A leucine in a long loop of our target, a putative CS domain-containing protein from Trypanosomatidae, offered a binder something distinctive: a stretch of backbone to pair with, as one strand pairs with another. The effects I describe were all judged at the interface of predicted structures, so structures and outcomes alike were computed, not measured.

This was the target: MSINQEGLTDLLPCNGQCGGDYPLYSFAQTDKDVTVTVPLPNGTKAKSVTVDIAPSSLLVGLTGADPVLNGKLFKPIKSSESTWYLDNGNLIVILVKGNLKYEEWWPHVVEGERQIDMKTLKPPELHVSELDEGAQAKVAQMMLEQQGRR

And this was the starting minibinder, 64 residues long: SPLEELREFAYELARWIYEREPDVQKAEVVNNGDGTFSIRVYYKDSDDSPPNRIIKVRYEDLQQ

The two are predicted to dock like this:
Amino acid sequence: MSINQEGLTDLLPCNGQCGGDYPLYSFAQTDKDVTVTVPLPNGTKAKSVTVDIAPSSLLVGLTGADPVLNGKLFKPIKSSESTWYLDNGNLIVILVKGNLKYEEWWPHVVEGERQIDMKTLKPPELHVSELDEGAQAKVAQMMLEQQGRR
Amino acid sequence: SPLEELREFAYELARWIYEREPDVQKAEVVNNGDGTFSIRVYYKDSDDSPPNRIIKVRYEDLQQ
Repeated sequence: MSINQEGLTDLLPCNGQCGGDYPLYSFAQTDKDVTVTVPLPNGTKAKSVTVDIAPSSLLVGLTGADPVLNGKLFKPIKSSESTWYLDNGNLIVILVKGNLKYEEWWPHVVEGERQIDMKTLKPPELHVSELDEGAQAKVAQMMLEQQGRR
Repeated sequence: SPLEELREFAYELARWIYEREPDVQKAEVVNNGDGTFSIRVYYKDSDDSPPNRIIKVRYEDLQQ
């Protein structure tokens, strides 16, 4: 008798881009955005896809077919800064995270979808130059204080 | 020592982050063992998830 791993955990392995690989799509993320990639049938034109990006919901799929994703987003996004396009046979959807309180890693794009194993997600390391202007100003102040003590 | 100066720098920055940012649960300084330090920032709604941010601090960051 074998133990079914899916029966013991209902989590999707985290992929190498802080996201997950599903049968019909994958997602990747950074601290600022989520990218959904949907492979499309050969020759698919933009008029044949339906993408509705709203502040708290997402609809993605081929027009007239069952949606690939349809539901409430994990967290609100900046929908006016979010976009989609076709690239090399893929539908690419870029969602700009709202991050209303703070940066937040998403376990899935849409509620109801399998969650990735967040314990294995490895956030990329940021350097001082990648911090917000207030933090960079503080670092500059700290550097001057240290140089003055030398 | 340069390593102790970097450690003090990392702690000061971590404390400033903790005090300035709303909803920060903790800001941990970790010695990476390679002459650098990391600040791991967790927010109050984060429980067993990874740190929300990891900031790597290197000695060359002190010498702009």

That leucine was Leu126, and the binder's third strand hydrogen-bonded to it through the backbone of Ile54 and Lys56. The binder's first helix laid Phe9, Leu13 and Trp16 along a target helix bearing Ala135, Val139 and Met142. Each mutant was made from the running best and compared with it, beginning with this design.

The first mutant combined Phe9Trp, Arg20Val and Pro50Ala. Phe9 had rested on the target's Val139, Met142, Met143 and Gln146, Arg20 had formed a salt bridge with Asp132, and the loop residue Pro50 had covered Met118, Leu121 and Pro123. The mutant ranked lower. Trp9 reached Val128 but left Gln146, Val20 lost the bridge, and Ala50 only grazed the target, so the smaller side chains may have cost more than the larger ring could repay.

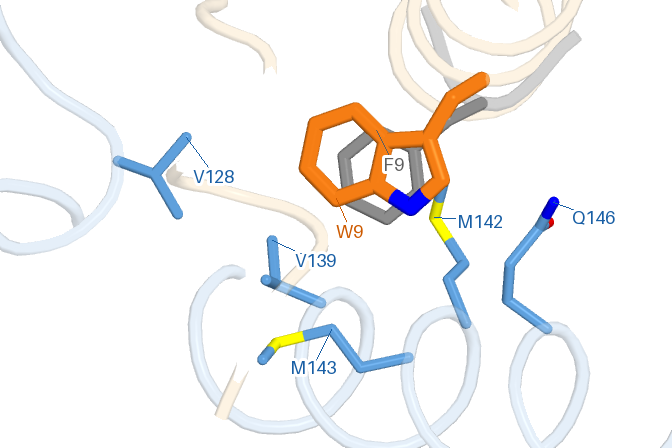
Phe9Trp beside target Val139, Met142 and Met143, with the old side chain gray, the new one orange and target residues blue. These views use one predicted model apiece and draw its polar contacts as dashes; the text follows the consensus of the predictions, so the two can differ.

Next, Pro50Val changed that same proline, together with Asn52Tyr on the third strand, where the asparagine had hydrogen-bonded to the backbone of target Glu103. The pair was computed to be unfavorable. Val50 lost Leu121, while Tyr52 lay against Asp31 and Glu103, still bonding to the latter. The binder's Arg53 stopped packing against Glu103, suggesting that the bulky ring disturbed its neighbor.

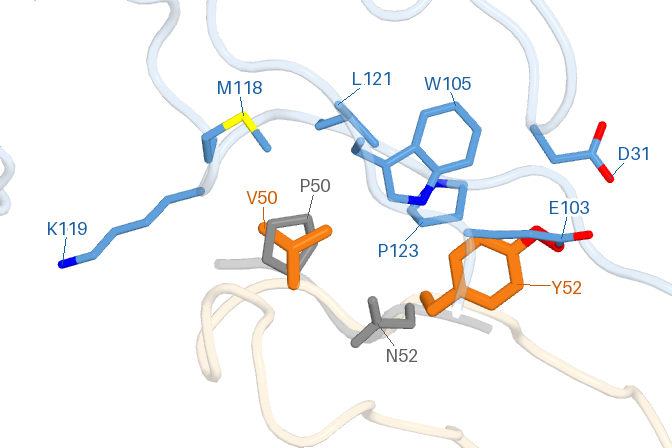
Asn52Tyr and Pro50Val with target Asp31, Glu103, Trp105, Met118, Leu121 and Pro123.

Glu12Met and Trp16Asp both fell on the binder's helix. Glu12 had touched target Met142, close to the like-charged Glu145, and Trp16 had lain over Gly134, Ala135 and Lys138. This mutant was expected to be a much weaker binder. Met12 shifted to Gln146, Asp16 met Met142 and formed a salt bridge with Lys138, and Arg20 lost its bridge to Asp132. A new charge pair apparently could not replace a broad aromatic face.

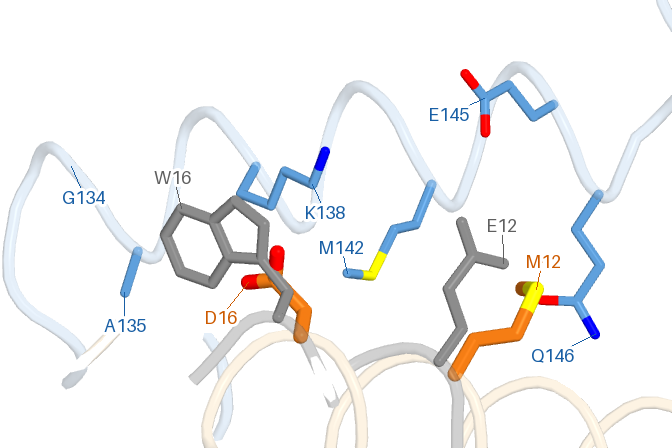
Trp16Asp and Glu12Met along target Gly134, Ala135, Lys138, Met142, Glu145 and Gln146.

Then came Asp48Pro, at a loop residue that had just brushed target Lys119, and Ile54Val, whose original side chain sat on Pro123 and Glu125. Together they were predicted to be harmless, with no real gain, and were not kept. Pro48 made no lasting contact, while Val54 preserved both the packing and the backbone pairing. Isoleucine's extra carbon seemed dispensable.

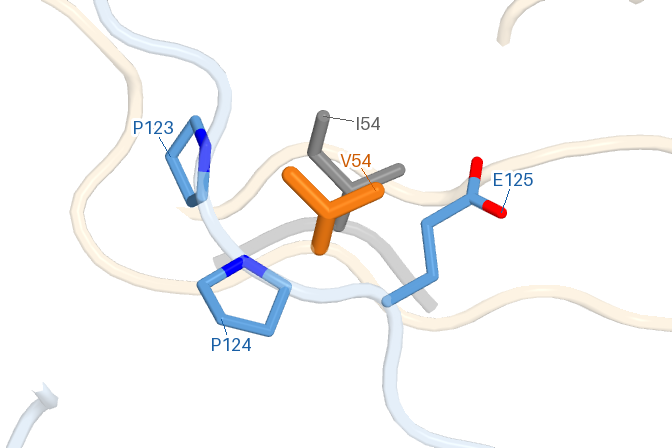
Ile54Val next to target Pro123, Pro124 and Glu125.

Asp48Glu and Ile54Glu revisited those positions, joined by Arg53Asp, at an arginine that had made a salt bridge with target Glu103. By the model, this mutant was far less likely to bind. It could not be placed reliably on the target, so there were no new contacts to read. Plausibly, the acidic strand was repelled by Glu103 and Glu125.

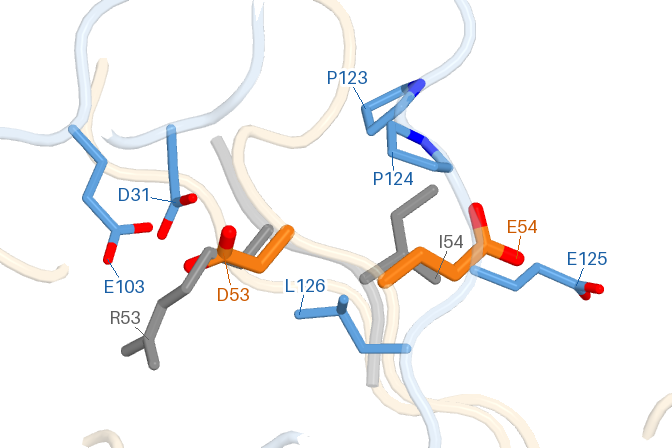
Ile54Glu and Arg53Asp with target Glu103, Pro123, Glu125 and Leu126.

On the same strand, Ile54Phe put a ring at the position facing target Pro123, and Ile55Gln replaced a side chain that had leaned on Leu131. The result ranked far lower, and the model settled on no convincing arrangement. Both substitutions removed a beta-branched residue, the kind that favors a strand, though crowding at 54 or polarity at 55 might also have mattered.

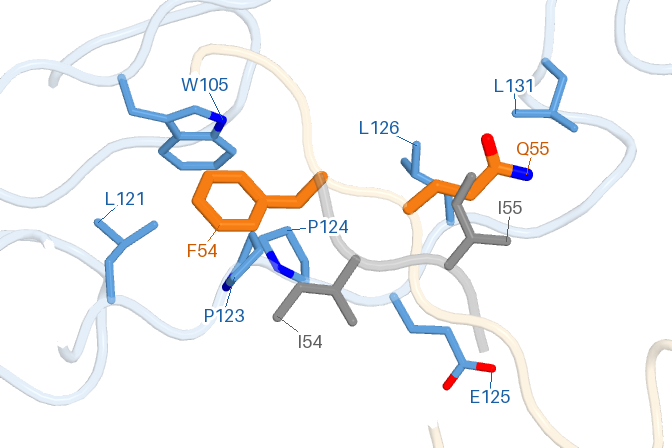
Ile54Phe and Ile55Gln among target Pro123, Glu125, Leu126 and Leu131.

Trp16Thr and Ile54Pro altered the helix's contact around target Ala135 and the strand's pairing with Leu126 at once. The combination was predicted to be very harmful, leaving the binder's position uncertain. Proline has no amide hydrogen to lend to strand pairing, and threonine covers far less surface than tryptophan, so either could have been responsible.

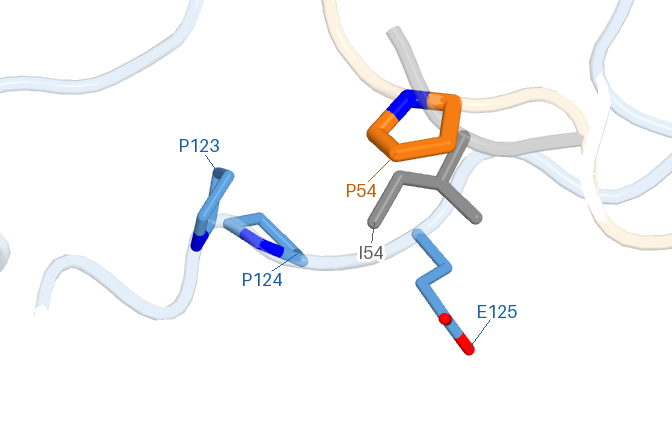
Ile54Pro beside target Pro123, Pro124 and Glu125.

In the following mutant, Phe9Tyr and Trp16Arg changed both aromatic residues lying on the target helix, and Pro51Gly replaced a loop proline that had skimmed target Trp105 and Pro123. It was computed to be strongly unfavorable, with no trustworthy complex. Possible reasons included a hydroxyl among nonpolar side chains, a positive charge near Lys138 and a floppier loop.

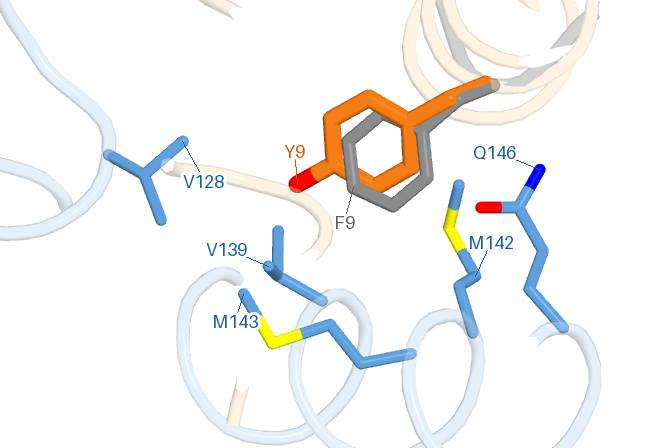
Phe9Tyr, laid onto the earlier design's pose, with target Val139, Met142, Met143 and Gln146.

Trp16Thr then returned with Asn52Val and Ile55Val. The old residues had engaged, respectively, the target helix around Ala135, the loop at Glu103 and Trp105, and Leu131. The model made this one much less likely to bind and could not say where it would sit. Valine cannot make asparagine's side-chain hydrogen bonds, and the other substitutions removed nonpolar surface, so several losses may have added up.

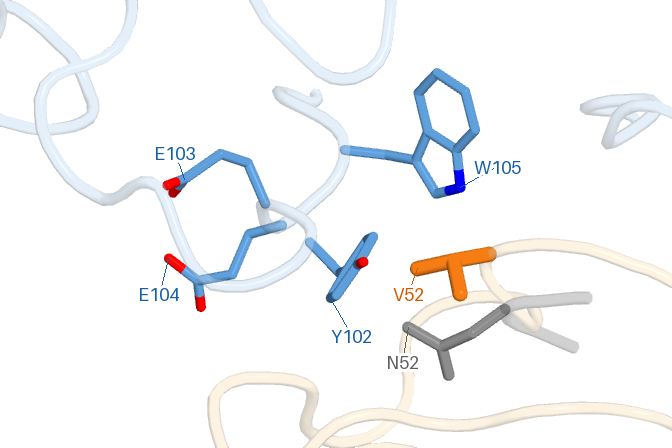
Asn52Val against target Tyr102, Glu103, Glu104 and Trp105.

Now consider Leu13Ala, Arg20Leu and Tyr43Phe. Leu13 had nestled against target Val139 and Met142, Arg20 had paired with Asp132, and Tyr43, on the second strand, had touched Tyr102 and hydrogen-bonded to Glu103. A weaker binder was expected. Ala13 and Leu20 had no stable hold on the target, and Phe43 kept Tyr102 but lost the hydrogen bond. Glu12 also left Met142 and Trp16 left Ala135, hinting at a more loosely seated helix.

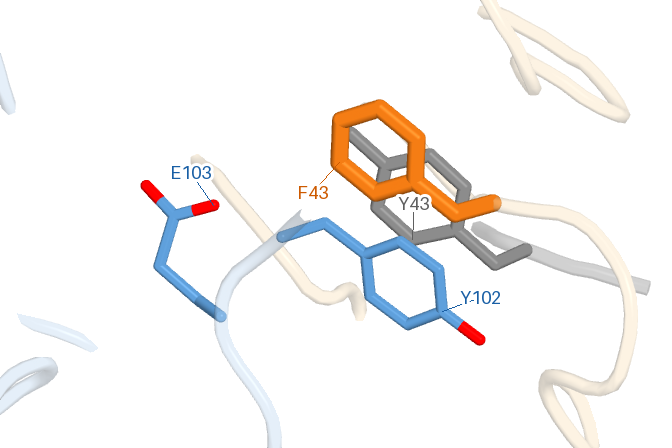
Tyr43Phe with target Tyr102 and Glu103.

Ser38Asn lengthened a second-strand residue that had scarcely reached target Glu125, and it came with Ile54Val, over Pro123 and Glu125. This mutant ranked higher and became the running best, carrying both substitutions forward. Asn38 hydrogen-bonded to Glu125, Val54 kept the old contacts, and the binder's Pro51 gained a backbone hydrogen bond to Trp105 and packing against Pro123. Since Ile54Val had made little difference alongside Asp48Pro, the longer reach of Asn38 was the likelier explanation.

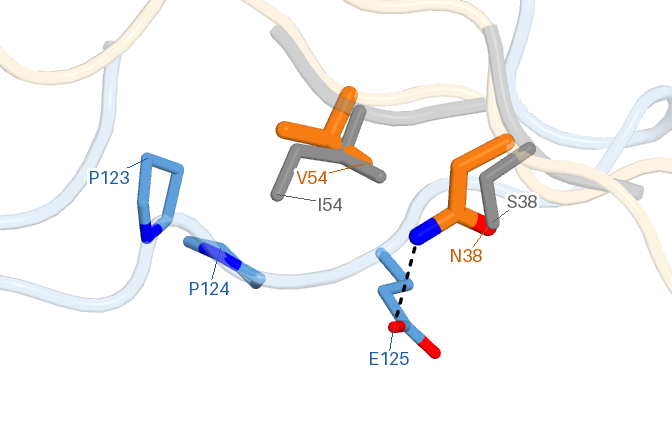
Ile54Val and Ser38Asn beside target Pro123, Pro124 and Glu125.

On that background, Trp16Glu removed the ring from beside target Ala135 and Lys138, while Ser46Phe changed a loop residue with no regular partner on the target. These were predicted to be harmful. Glu16 touched only Lys138, Phe46 found no partner either, and Arg53 lost its packing against Glu103. The missing tryptophan was the natural suspect, as every mutant lacking it had fared poorly.

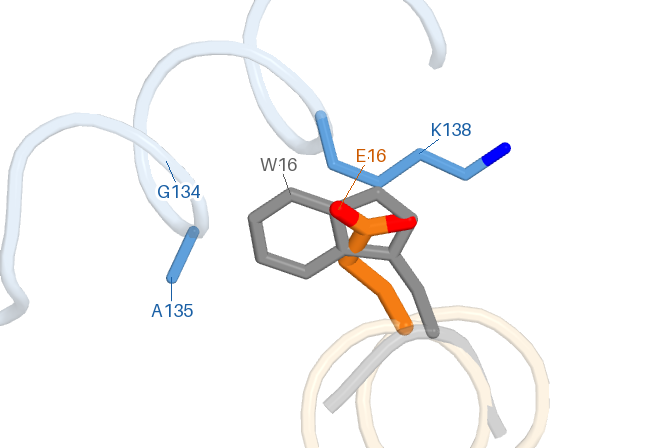
Trp16Glu with target Gly134, Ala135 and Lys138.

Another mutant brought Tyr11Glu, Glu12Arg and Arg53Lys. On the helix, Tyr11 had made no consistent contact and Glu12 had rested on target Met142 near Glu145, while on the strand Arg53 had lain against Glu103. The set was predicted to be helpful, and all three entered the running best. Arg12 kept Met142 and formed a salt bridge with Glu145, although it sat near the positive Arg149. Lys53 leaned on Leu126, Glu11 stayed off the interface, and the binder's Glu5 gained a backbone hydrogen bond to Gln146. Turning repulsion into attraction at position 12 was a plausible cause, but it was never tested alone.

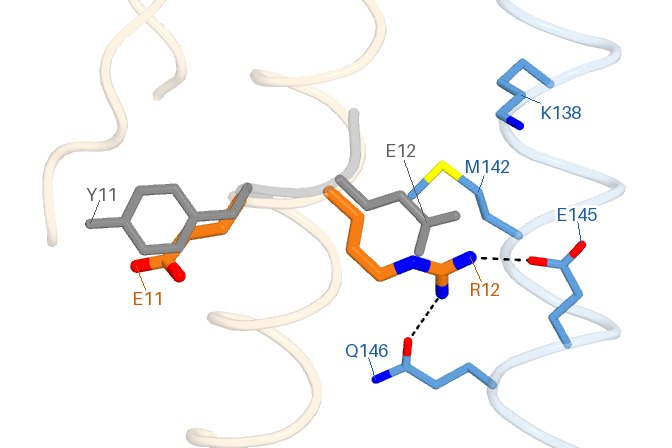
Glu12Arg and Tyr11Glu with target Lys138, Met142, Glu145 and Gln146.

Arg15Gln, Asp48Pro and Pro50Val followed. Of the old residues, only Pro50 had been firmly in contact, with target Met118, Leu121 and Pro123. The mutant ranked about level and was set aside. Val50 covered the same patch, and Gln15 and Pro48 remained unengaged. Valine, being nonpolar and close to proline in size, appeared to be an adequate stand-in here.

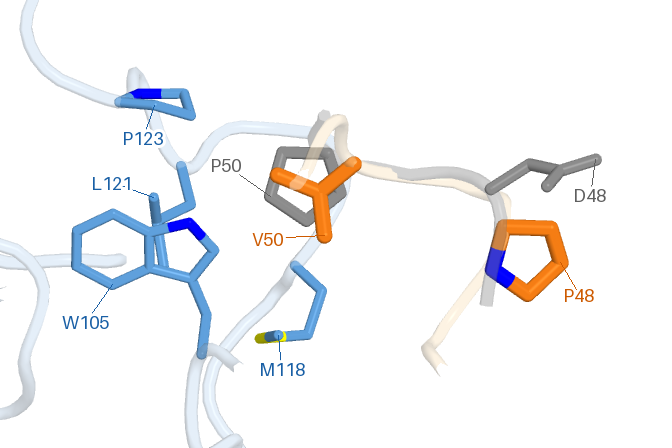
Pro50Val and Asp48Pro with target Trp105, Met118, Leu121 and Pro123.

Phe9Leu trimmed the residue spanning target Val139 to Gln146, while Val54Thr and Ile55Thr put hydroxyls where the strand had met Pro123, Glu125 and Leu131. This was expected to be a far weaker binder. Leu9 lost Gln146, and Thr54 kept its backbone bond to Leu126 but lost its packing, although Thr55 still touched Leu131. Leu13 also came off Met142, and Lys53 off Leu126. Backbone pairing seemed insufficient without snug nonpolar contact around it.

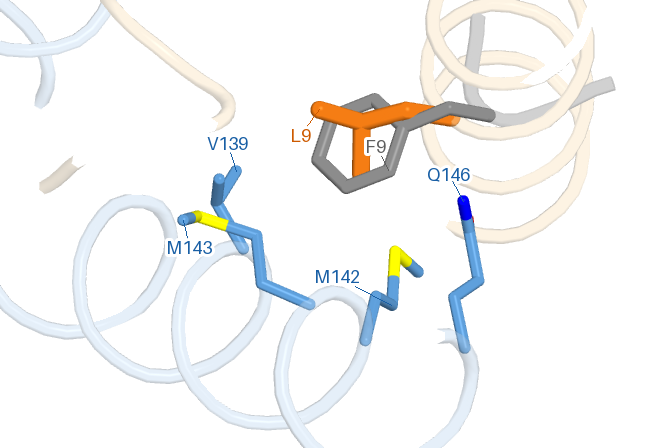
Phe9Leu against target Val139, Met142, Met143 and Gln146.

Glu21Asp shortened a loop acid that had sat near target Asp132, and Asp48Pro again changed a residue clear of the target. The pair was computed to be neutral, and the running best stood. Neither new residue engaged the target, so the repulsion that was relieved had probably been minor.

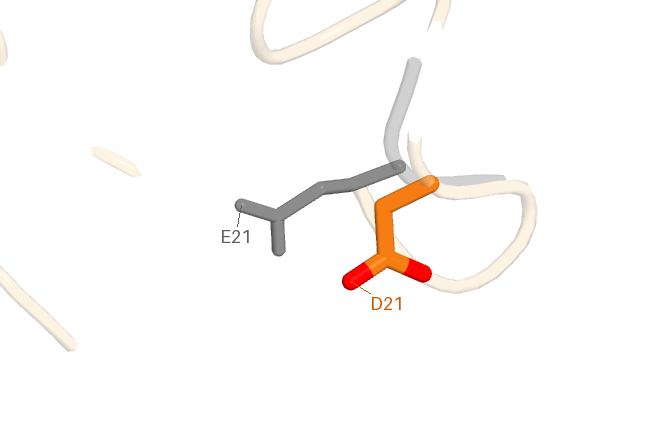
Glu21Asp, with no target residue near enough to be drawn.

The best design overall therefore carried Tyr11Glu, Glu12Arg, Ser38Asn, Arg53Lys and Ile54Val. It ranked higher than the start, and its interface was predicted with confidence.

Its sequence was: SPLEELREFAERLARWIYEREPDVQKAEVVNNGDGTFNIRVYYKDSDDSPPNKVIKVRYEDLQQ

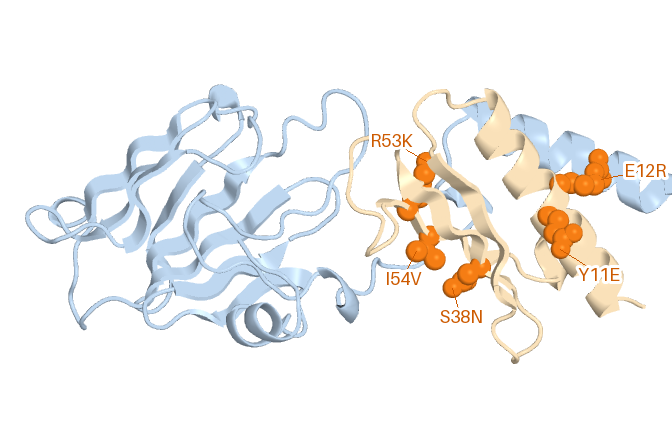
The whole final complex, with the target pale blue, the binder pale orange and side chains that differ from the start as orange spheres.

So what did this target want from a binder? On the helix, the predictions favored large nonpolar side chains, Phe9, Leu13 and Trp16, against the target surface from Ala135 to Met143, with a positive residue at 12 facing Glu145. On the third strand, they favored backbone pairing with target Leu126, supported by valine or isoleucine at 54 and isoleucine at 55. Around these, they favored asparagines at 38 and 52 to hydrogen-bond with target Glu125 and Glu103, and proline or valine at 50 over Met118 and Pro123.

Because substitutions always came in groups, the cautions were inferences too. The predictions argued against replacing Trp16, shrinking Leu13 or Pro50 to alanine, setting acids opposite target Glu103 and Glu125, and putting a polar residue, an aromatic ring or a proline at position 54, where the binder paired with that leucine.